# Side-chain substitutions in a minibinder for long-chain-alcohol dehydrogenase 1

The target, long-chain-alcohol dehydrogenase 1: MDISRAITLHLPKRFEVGTGTAARLGDWVPEGARVLVIALPVTAAMVGKLGLKGSVTVFDAVQPEPKDTCLDAALAAARACRPDVIVGLGGGSVMDVAKLVAALWNSDQTLADVAGPNKVAQKGALLAQVATTAGTGSEGGIRALITSSETGMKVAVESPHLAADIAILDPELTMSVPPAITAATGVDALAHCVEAFTNINSHPLIDDYARMGIRLAGRFLQRAVEDGSDAEARAGMLLSSFYGGLCLGPVNTAAGHALAYPLGTRAGIPHGLSVALLFPNVLGFNAPARPEKTAEVLTALGLQASEDPETVVQGTRAYCTALGIKMSMQDHGAAEAELPGWAAEAHAIRRLMDNNPRDMSVGEVEAIYRAAF

The starting minibinder: SKYEEYIKEAEKYLEKYGLDAEKFLNLFGDELEELAKEFPDDFEKFMIYFMFFVEFFEYDQYY

The predicted pose of the binder on its target:
């Protein structure tokens, strides 16, 4: 444990947790502020719950996979109303668009100018993030992803200027999320924490946030899946997701997310499901390199603590199955013939694979896919 | 039936965004059927819950 190693964590300026906190957003923004709300159609119906008092404009045309063309439309809306405050009201897609609108609407910089780390020059509005799903943790992070319509590839923007000024975790806004989505996004949130906790670049500061997020998932995820109106469980999962989001900047994820990527891009398997399908086998693979942390993860999930790879895989697969997740890649449309090509693609994602506590060969990636098939 | 009407409207929405309706329904058809049974006379509420599946299907894939 190298507590003396330099590390930077950017946090929201104000962090509000609990039932009814969304209704108080108007108390925390400047009086008379011009507010632009970025939303999906489904979350735009929630704007009235935010307690906003000033001039409110809603951009509800965020598409499921937002492209730079969607961002351009949101920027045009912002330039028309000249907001003092931008509110992201939704899941990760909405919150990432809100980050980029806040950064770019009143700037000469384009998306191309700010692609990559530390290139955003300013934040042109106060950014409030109101999460309606517990998964990505985007409200706690400094990264935004948008798809280039020209190349089809994700453009990542990372900057302290993308940090929320206000992050709101109100469980009342998550209660409409269906059980299957609650399960998959919840395992994604858990995996953010676990992959940061077991990471080759782990740090005691981030380990504390990761540990808290893991324990919250162990206590509350199954309850939230079983009863979407369980306010305590919903709040616990929002907080778990937030802690996972905090871990992504300083430490990031590792092989679990790297292996999940081809399932999404090649087979169209939703991200949270892709992560969940691989979570047991990746954790088991890493257990010899992080035996004490792996046993701690299992304990936090209510499982028999173990360092043994087979026991780790069986226990965590059972945990995911108990959430209602079908734990075979084949059940979600994966084809066995494609696994070697996916293994090569996942292995090539060095920005994540290099974070893994164990070196993983292409052959070992393929073996993990076959074990999850 | 009302289930068939709701699913037809969901398919129109998926096609509007260029999404693979067959794959979506293969993944979530059972959940949509249960939603249609839960809200048999409230198409607006059905569509609200359906939209969470759409967001999950496409967007949360990037983390």
């Amino acid at each position: 444990m190298d507590i003396s190693r330099a590390i930077t964590l950017h946090l929201p300026k104000r962090f509000e947790v609990g039932t009814g906190t969304a209704a108080r957003l108007g108390d925390w923004v400047p009086e008379g502020a011009r507010v632009l709300v970025i939303a999906l159609p489904v979350t735009a119906a929630m704007v009235g719950k935010l307690g906003l008092k000033g001039s409110v404009t809603v951009f509800d045309a965020v598409q499921p996979e937002p492209k730079d063309t969607c961002l351009d439309a949101a920027l045009a809306a912002a330039r028309a109303c000249r907001p003092d405050v931008i509110v992201g009201l939704g899941g990760g897609s909405v919150m990432d668009v809100a980050k980029l609108v806040a950064a770019l609407w009143n700037s000469d910089q384009t998306l191309a100018d700010v692609a990559g780390p530390n290139k955003v020059a300013q934040k042109g509005a106060l950014l409030a993030q109101v999460a309606t799903t517990a998964g990505t943790g985007s409200e706690g992070g400094i990264r935004a992803l948008i798809t280039s319509s020209e190349t089809g590839m994700k453009v990542a923007v990372e900057s302290p200027h993308l940090a929320a000024d206000i992050a709101i975790l109100d469980p009342e806004l998550t209660m409409s999320v269906p059980p299957a989505i609650t399960a998959a996004t919840g395992v994604d949130a858990l995996a953010h924490c676990v992959e940061a906790f077991t990471n080759i670049n782990s740090h005691p500061l981030i380990d504390d946030y990761a540990r808290m997020g893991i324990r919250l998932a162990g206590r509350f995820l199954q309850r939230a899946v079983e009863d979407g109106s369980d306010a305590e469980a919903r709040a616990g999962m929002l907080l778990s997701s937030f802690y996972g989001g905090l871990c992504l900047g300083p430490v990031n994820t590792a092989a679990g997310h790297a292996l999940a990527y081809p399932l999404g891009t090649r087979a169209g398997i939703p991200h949270g499901l892709s992560v969940a399908l691989l979570f047991p086998n990746v954790l088991g693979f890493n257990a010899p390199a992080r035996p004490e942390k792996t046993a701690e993860v299992l304990t936090a999930l209510g499982l028999q603590a173990s360092e043994d790879p087979e026991t780790v895989v069986q226990g965590t697969r059972a945990y995911c199955t108990a959430l209602g997740i079908k734990m075979s890649m084949q059940d979600h449309g994966a084809a066995e013939a494609e696994l070697p090509g996916w293994a090569a693609e996942a292995h090539a994602i060095r920005r994540l694979m290099d974070n893994n506590p164990r070196d993983m060969s292409v052959g070992e990636v393929e073996a993990i896919y076959r074990a999850a098939f | 039936s009302k289930y068939e009407e709701y699913i037809k409207e969901a398919e129109k929405y998926l096609e509007k965004y260029g999404l693979d309706a067959e794959k979506f329904l293969n993944l979530f058809g059972d959940e949509l059927e249960e939603l249609a049974k839960e809200f048999p006379d409230d198409f607006e509420k059905f569509m609200i819950y359906f939209m969470f599946f759409v967001e999950f299907f496409e967007y949360d894939q990037y983390y």

All structures and binding effects described here were predicted by computation, and none was measured.

1. The first candidate, E31D, shortened an acidic side chain in the binder's second helix that rested against target A180. Predicted affinity was essentially unchanged, and the starting design remained the baseline. D31 only grazed A180, which suggests that the longer glutamate had gained little from that contact.

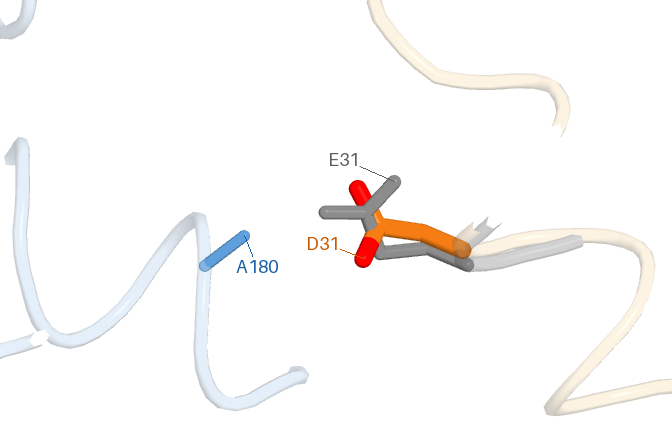
E31D beside target A180, with the old side chain in gray, the new one in orange and target residues in blue. Dashes in these pictures mark polar contacts in a single prediction; the text follows the consensus of the predictions, so the two can differ.

2. Next came two substitutions, N26L and F52Y. N26, in the second helix, had no consistent target contact, while F52, in the third, lay against target V42, S176, V177 and P178. The pair came out ahead in the prediction and became the baseline. L26 brushed target H332 and G333, and Y52 kept the ring contacts with S176 through P178. Binder K23 gained a hydrogen bond to the target's H332 backbone, though binder E55 lost one to the G91 backbone. Neither substitution was tested alone, so the credit cannot be assigned.

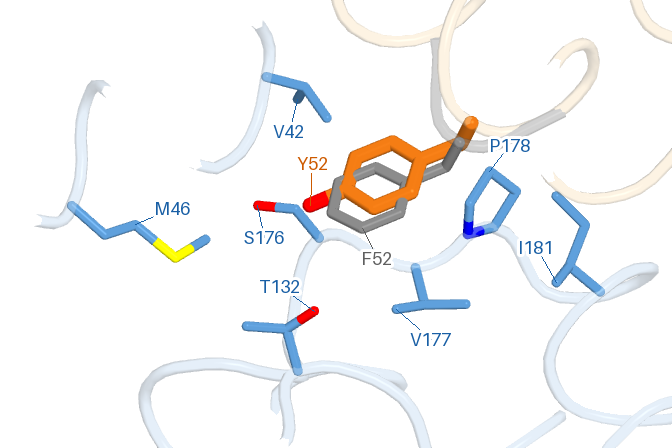
F52Y among target V42, M46, S176, V177, P178 and I181.

3. E55D shortened a third-helix residue that touched target L40 and hydrogen-bonded to target S93. The calculation had no real preference, so E55 stayed. Aspartate kept the L40 contact but not the hydrogen bond, implying that this bond contributed little.

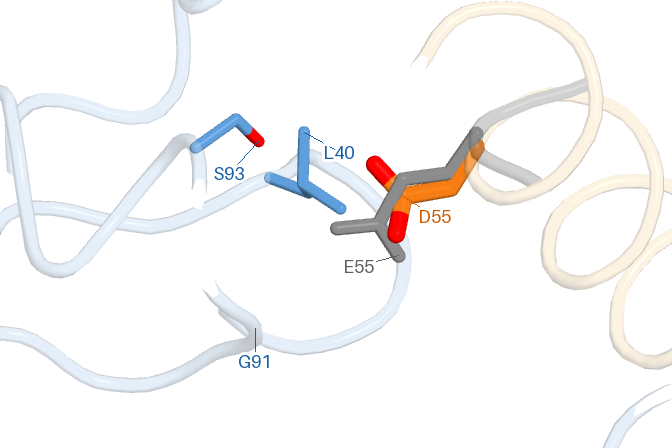
E55D with target L40, G91 and S93.

4. This candidate combined Y13G in the first helix with F57W in the third. Y13 had skimmed target P64, and F57 had lightly touched target G268 and P270. The predicted effect was neutral, and neither was kept. G13 made no lasting contact, while W57 settled against G268 and P270 and hydrogen-bonded to the G268 backbone. The binder also shifted, trading some contacts for others, so gains and losses may have canceled.

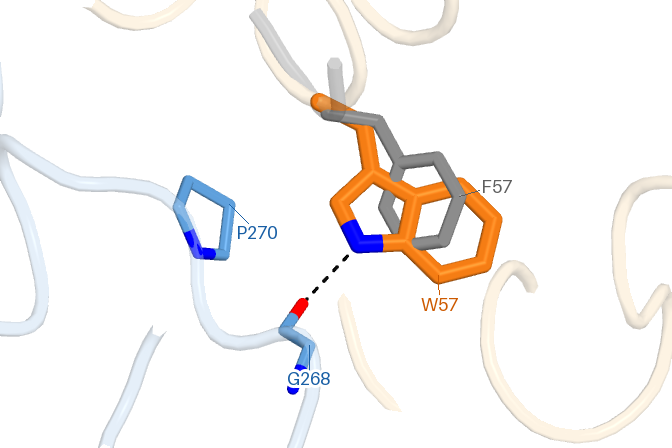
F57W next to target G268 and P270.

5. Y13K put a flexible, positive side chain in place of the tyrosine at the edge of target P64. Predicted affinity was lower, and the tyrosine was retained. K13 found no regular partner, and farther away binder Y59 and Q61 lost contacts with target T136. Glycine had also given up P64 without a net penalty, albeit alongside F57W, so the lost contact does not readily explain this result.

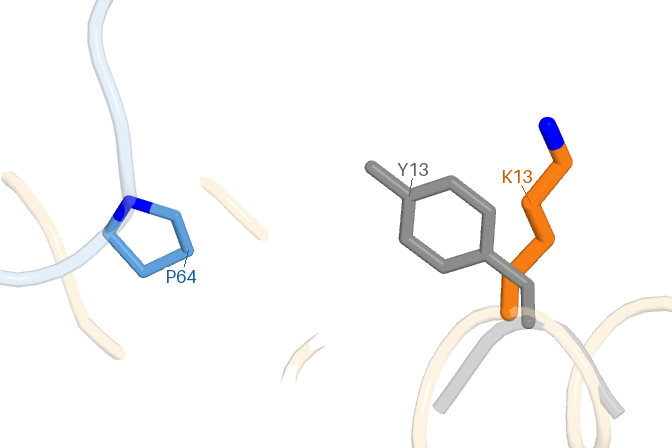
Y13K near target P64.

6. L26P replaced the second-helix leucine that brushed target H332 and G333. The calculation disfavored it, and L26 stayed. The binder could not be placed reliably, leaving no contacts to interpret. Proline lacks the backbone NH that a helix needs for hydrogen bonding, so it plausibly distorted this one.

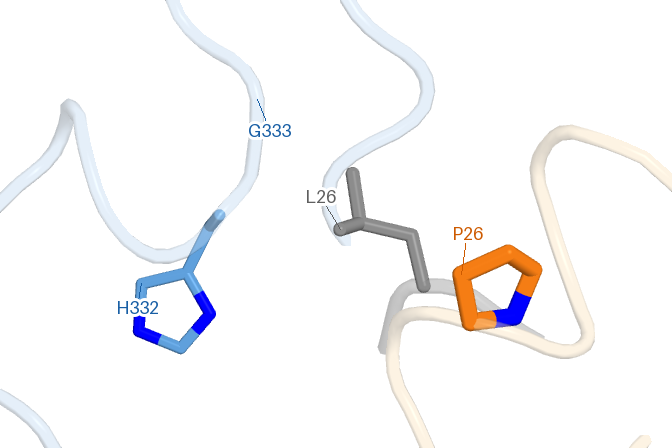
L26P near target H332 and G333, with the variant overlaid on the earlier pose.

7. E31S removed the charge from a glutamate that by now only grazed target A180. The candidate finished level with the baseline in the prediction and was not adopted. Serine touched A180 just as lightly. Together with E31D, this suggests that neither length nor charge mattered much here.

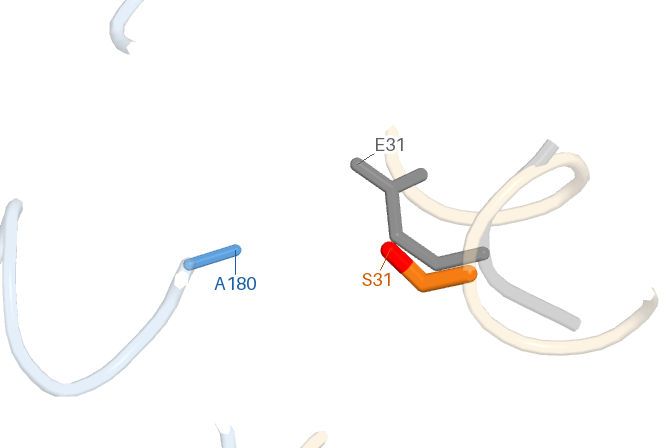
E31S beside target A180.

8. F28V swapped a second-helix aromatic ring, which leaned on target P270, for a small branched side chain. The predicted effect was negative, so F28 was kept. Valine no longer held contact with the target, the binder moved, and its K23 lost the hydrogen bond to the target's H332 backbone. The ring may have helped set the binder's orientation, and valine is also a poorer helix former.

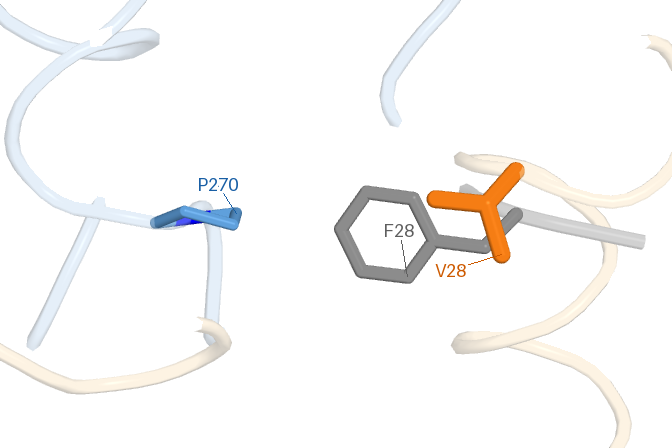
F28V with target P270.

9. In the binder's C-terminal loop, Y62N replaced a tyrosine lying against L145 on a target strand. It was predicted to stabilize the complex and joined the baseline. N62 made only light contact with target L145 and Y261, but its binder neighbor Y63 gained a hydrogen bond to target D96, amid other gains and losses. A smaller, polar residue may have let the tail seat itself better.

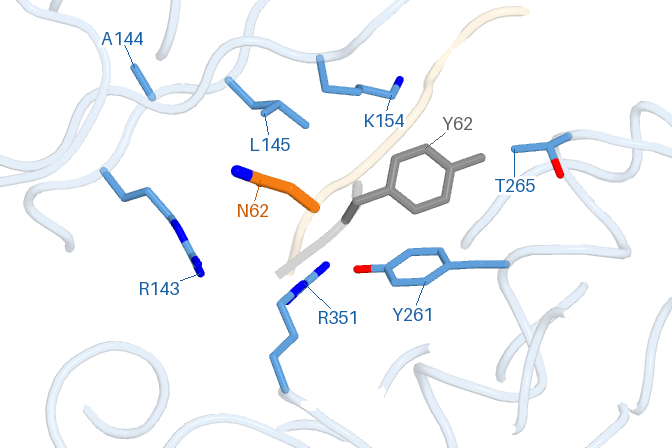
Y62N with target R143, L145, K154 and Y261.

10. I48F enlarged a third-helix residue that only just reached target V42 and S176. Predicted affinity was higher, and F48 was carried forward. The ring made fuller contact with both residues, while binder Y49 moved from target P178 and P179 toward S176. Phenylalanine probably covered nonpolar surface that isoleucine had been too short to bury.

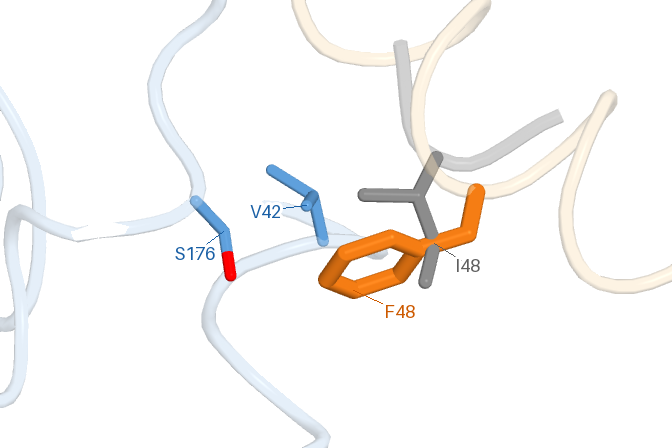
I48F with target V42 and S176.

11. Y63Q changed the binder's last residue. The tyrosine nestled among target D96, T136, S138 and L248 and hydrogen-bonded to D96 and the R143 backbone, while its own backbone bonded to target H192, H257 and H271. This candidate came out behind in the prediction and was dropped. Q63 made only glancing contacts, including target R143, L145 and N252. Even the bonds from its backbone disappeared, suggesting that the tyrosine side chain had held the whole terminus in place.

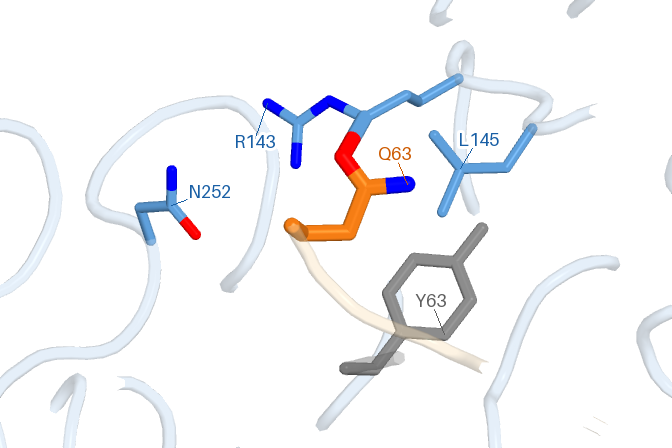
Y63Q near target R143, L145 and N252, with the earlier binder overlaid on the new pose.

12. D60G removed a loop side chain that formed a salt bridge with target K154. The substitution was predicted to destabilize the complex, so D60 remained. Glycine merely brushed target L145, K154 and H271, and binder Y63 lost its hydrogen bonds to target D96 and R143. Losing the charge pair and making the loop more flexible could both have loosened the tail.

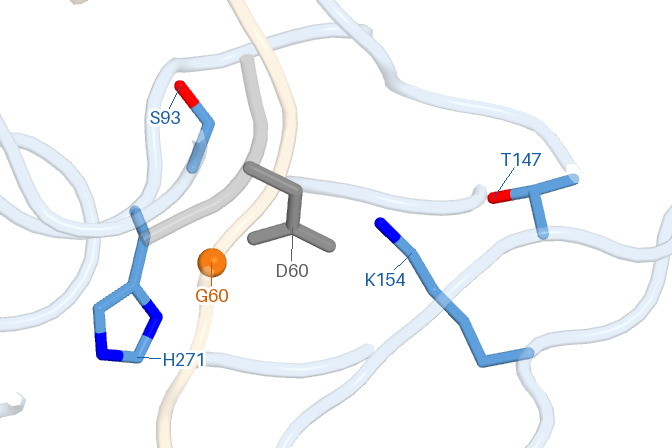
D60G with target S93, T147, K154 and H271.

13. Y52M exchanged the third-helix ring lying across target V42, S176, V177 and P178 for a flexible nonpolar chain. Predicted affinity was far lower, and Y52 was kept. No trustworthy binding arrangement emerged. Both phenylalanine and tyrosine had fitted here, so this patch seems to need a flat aromatic surface rather than hydrophobicity alone.

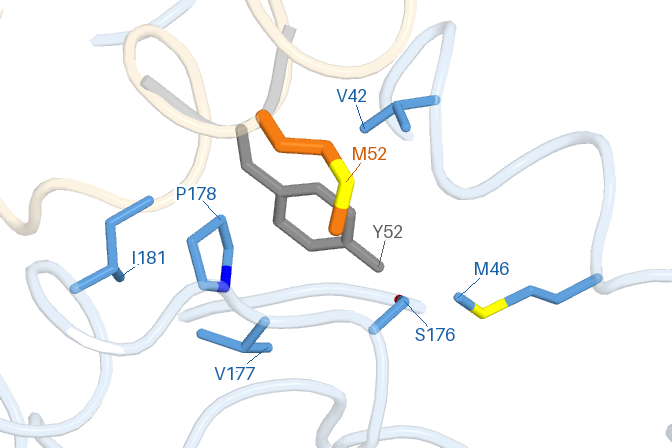
Y52M among target V42, M46, S176, V177, P178 and I181.

14. Q61G took away a loop side chain that touched target T136. The prediction hardly moved, and the baseline stood. G61 lay loosely near target K154, Y261 and H271. Unlike the aspartate next to it, this glutamine appeared to be dispensable.

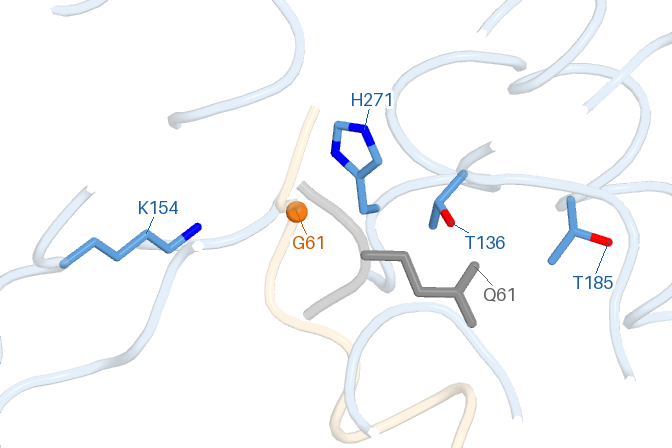
Q61G with target T136, K154, T185 and H271.

15. N62D added a negative charge to the loop asparagine, which now contacted target L145, K154 and Y261. The calculation rated the two about equally, so N62 stayed. D62 kept K154 and Y261 and hydrogen-bonded to target H271, but binder Y63 lost its bond to target D96. One bond may have offset the other, and either small polar residue seemed to suit the position.

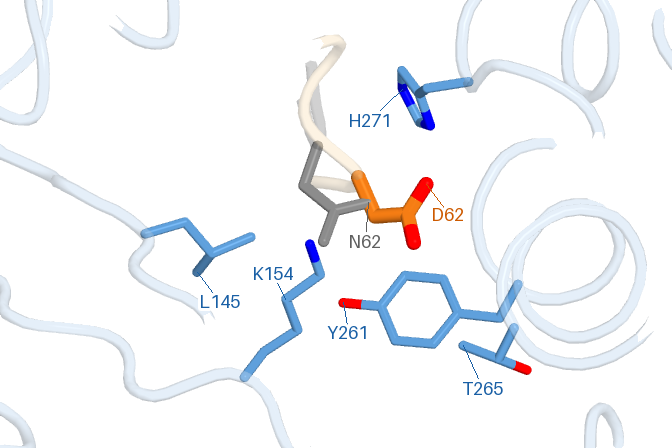
N62D with target L145, K154, Y261 and H271.

16. Y59I placed a branched aliphatic residue just past the third helix, where tyrosine had rested on target L40 and S93. It was disfavored by the calculation and discarded. I59 left both partners and only skimmed target P270 and H271. Isoleucine probably lacked the reach to occupy the tyrosine's site.

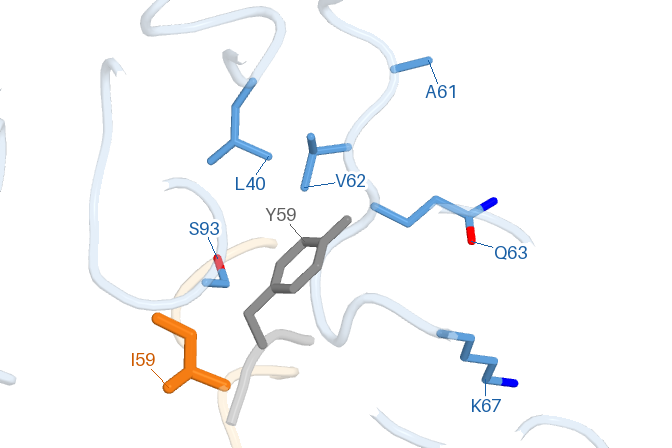
Y59I with target L40, K67 and S93.

17. F56L trimmed a third-helix residue surrounded by target I181, A184, T185, P270 and L273. The predicted effect was strongly negative, and F56 was retained. The calculation could not settle on a credible complex. Leucine is also hydrophobic, so the likely problem was size and shape, with too little side chain to fill this largely nonpolar pocket.

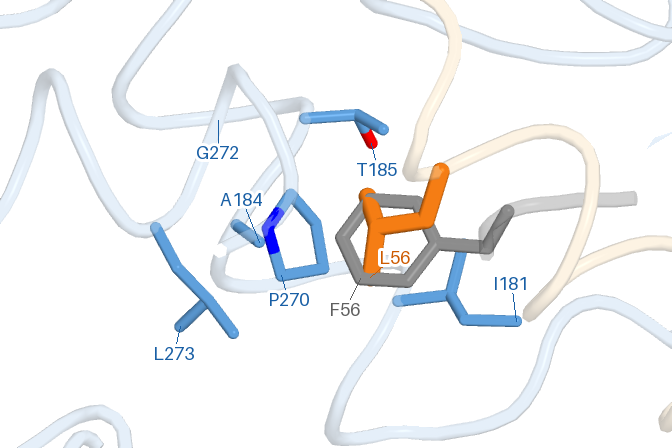
F56L among target I181, A184, T185, P270, G272 and L273.

The best design was the baseline set by candidate 10, carrying N26L, I48F, F52Y and Y62N. It came out far ahead of the starting design in the prediction, with a confidently modeled interface.

Its sequence: SKYEEYIKEAEKYLEKYGLDAEKFLLLFGDELEELAKEFPDDFEKFMFYFMYFVEFFEYDQNY

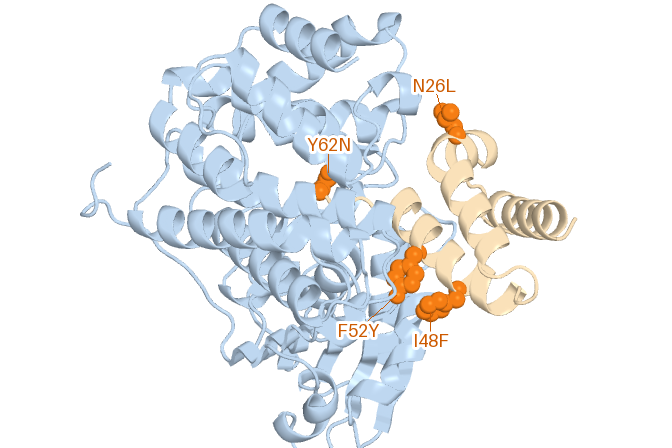
The final complex, with the target in pale blue, the binder in pale orange and the side chains that differ from the start as orange spheres.

Against this target, the predictions favor aromatic rings along the binder's third helix. F56 fills the pocket around target I181, A184, T185, P270 and L273, and Y52 covers target V42 and S176 through P178. Replacing either with a non-aromatic hydrophobic residue caused the largest predicted losses. Phenylalanine at binder position 48 extends this coverage over V42 and S176.

In the binder's tail, the predictions favor tyrosine at 59 against target L40 and S93, aspartate at 60 to pair with target K154, and a small polar residue at 62. They also favor a terminal tyrosine at 63, whose ring and hydrogen bonds tie it to the site around target D96 and R143.

Binder positions 31, 55 and 61 tolerated the smaller residues tried, though none brought a predicted gain. The calculations argue against proline at 26, valine at 28, lysine at 13 and glycine at 60, and above all against giving up the rings at 52 and 56.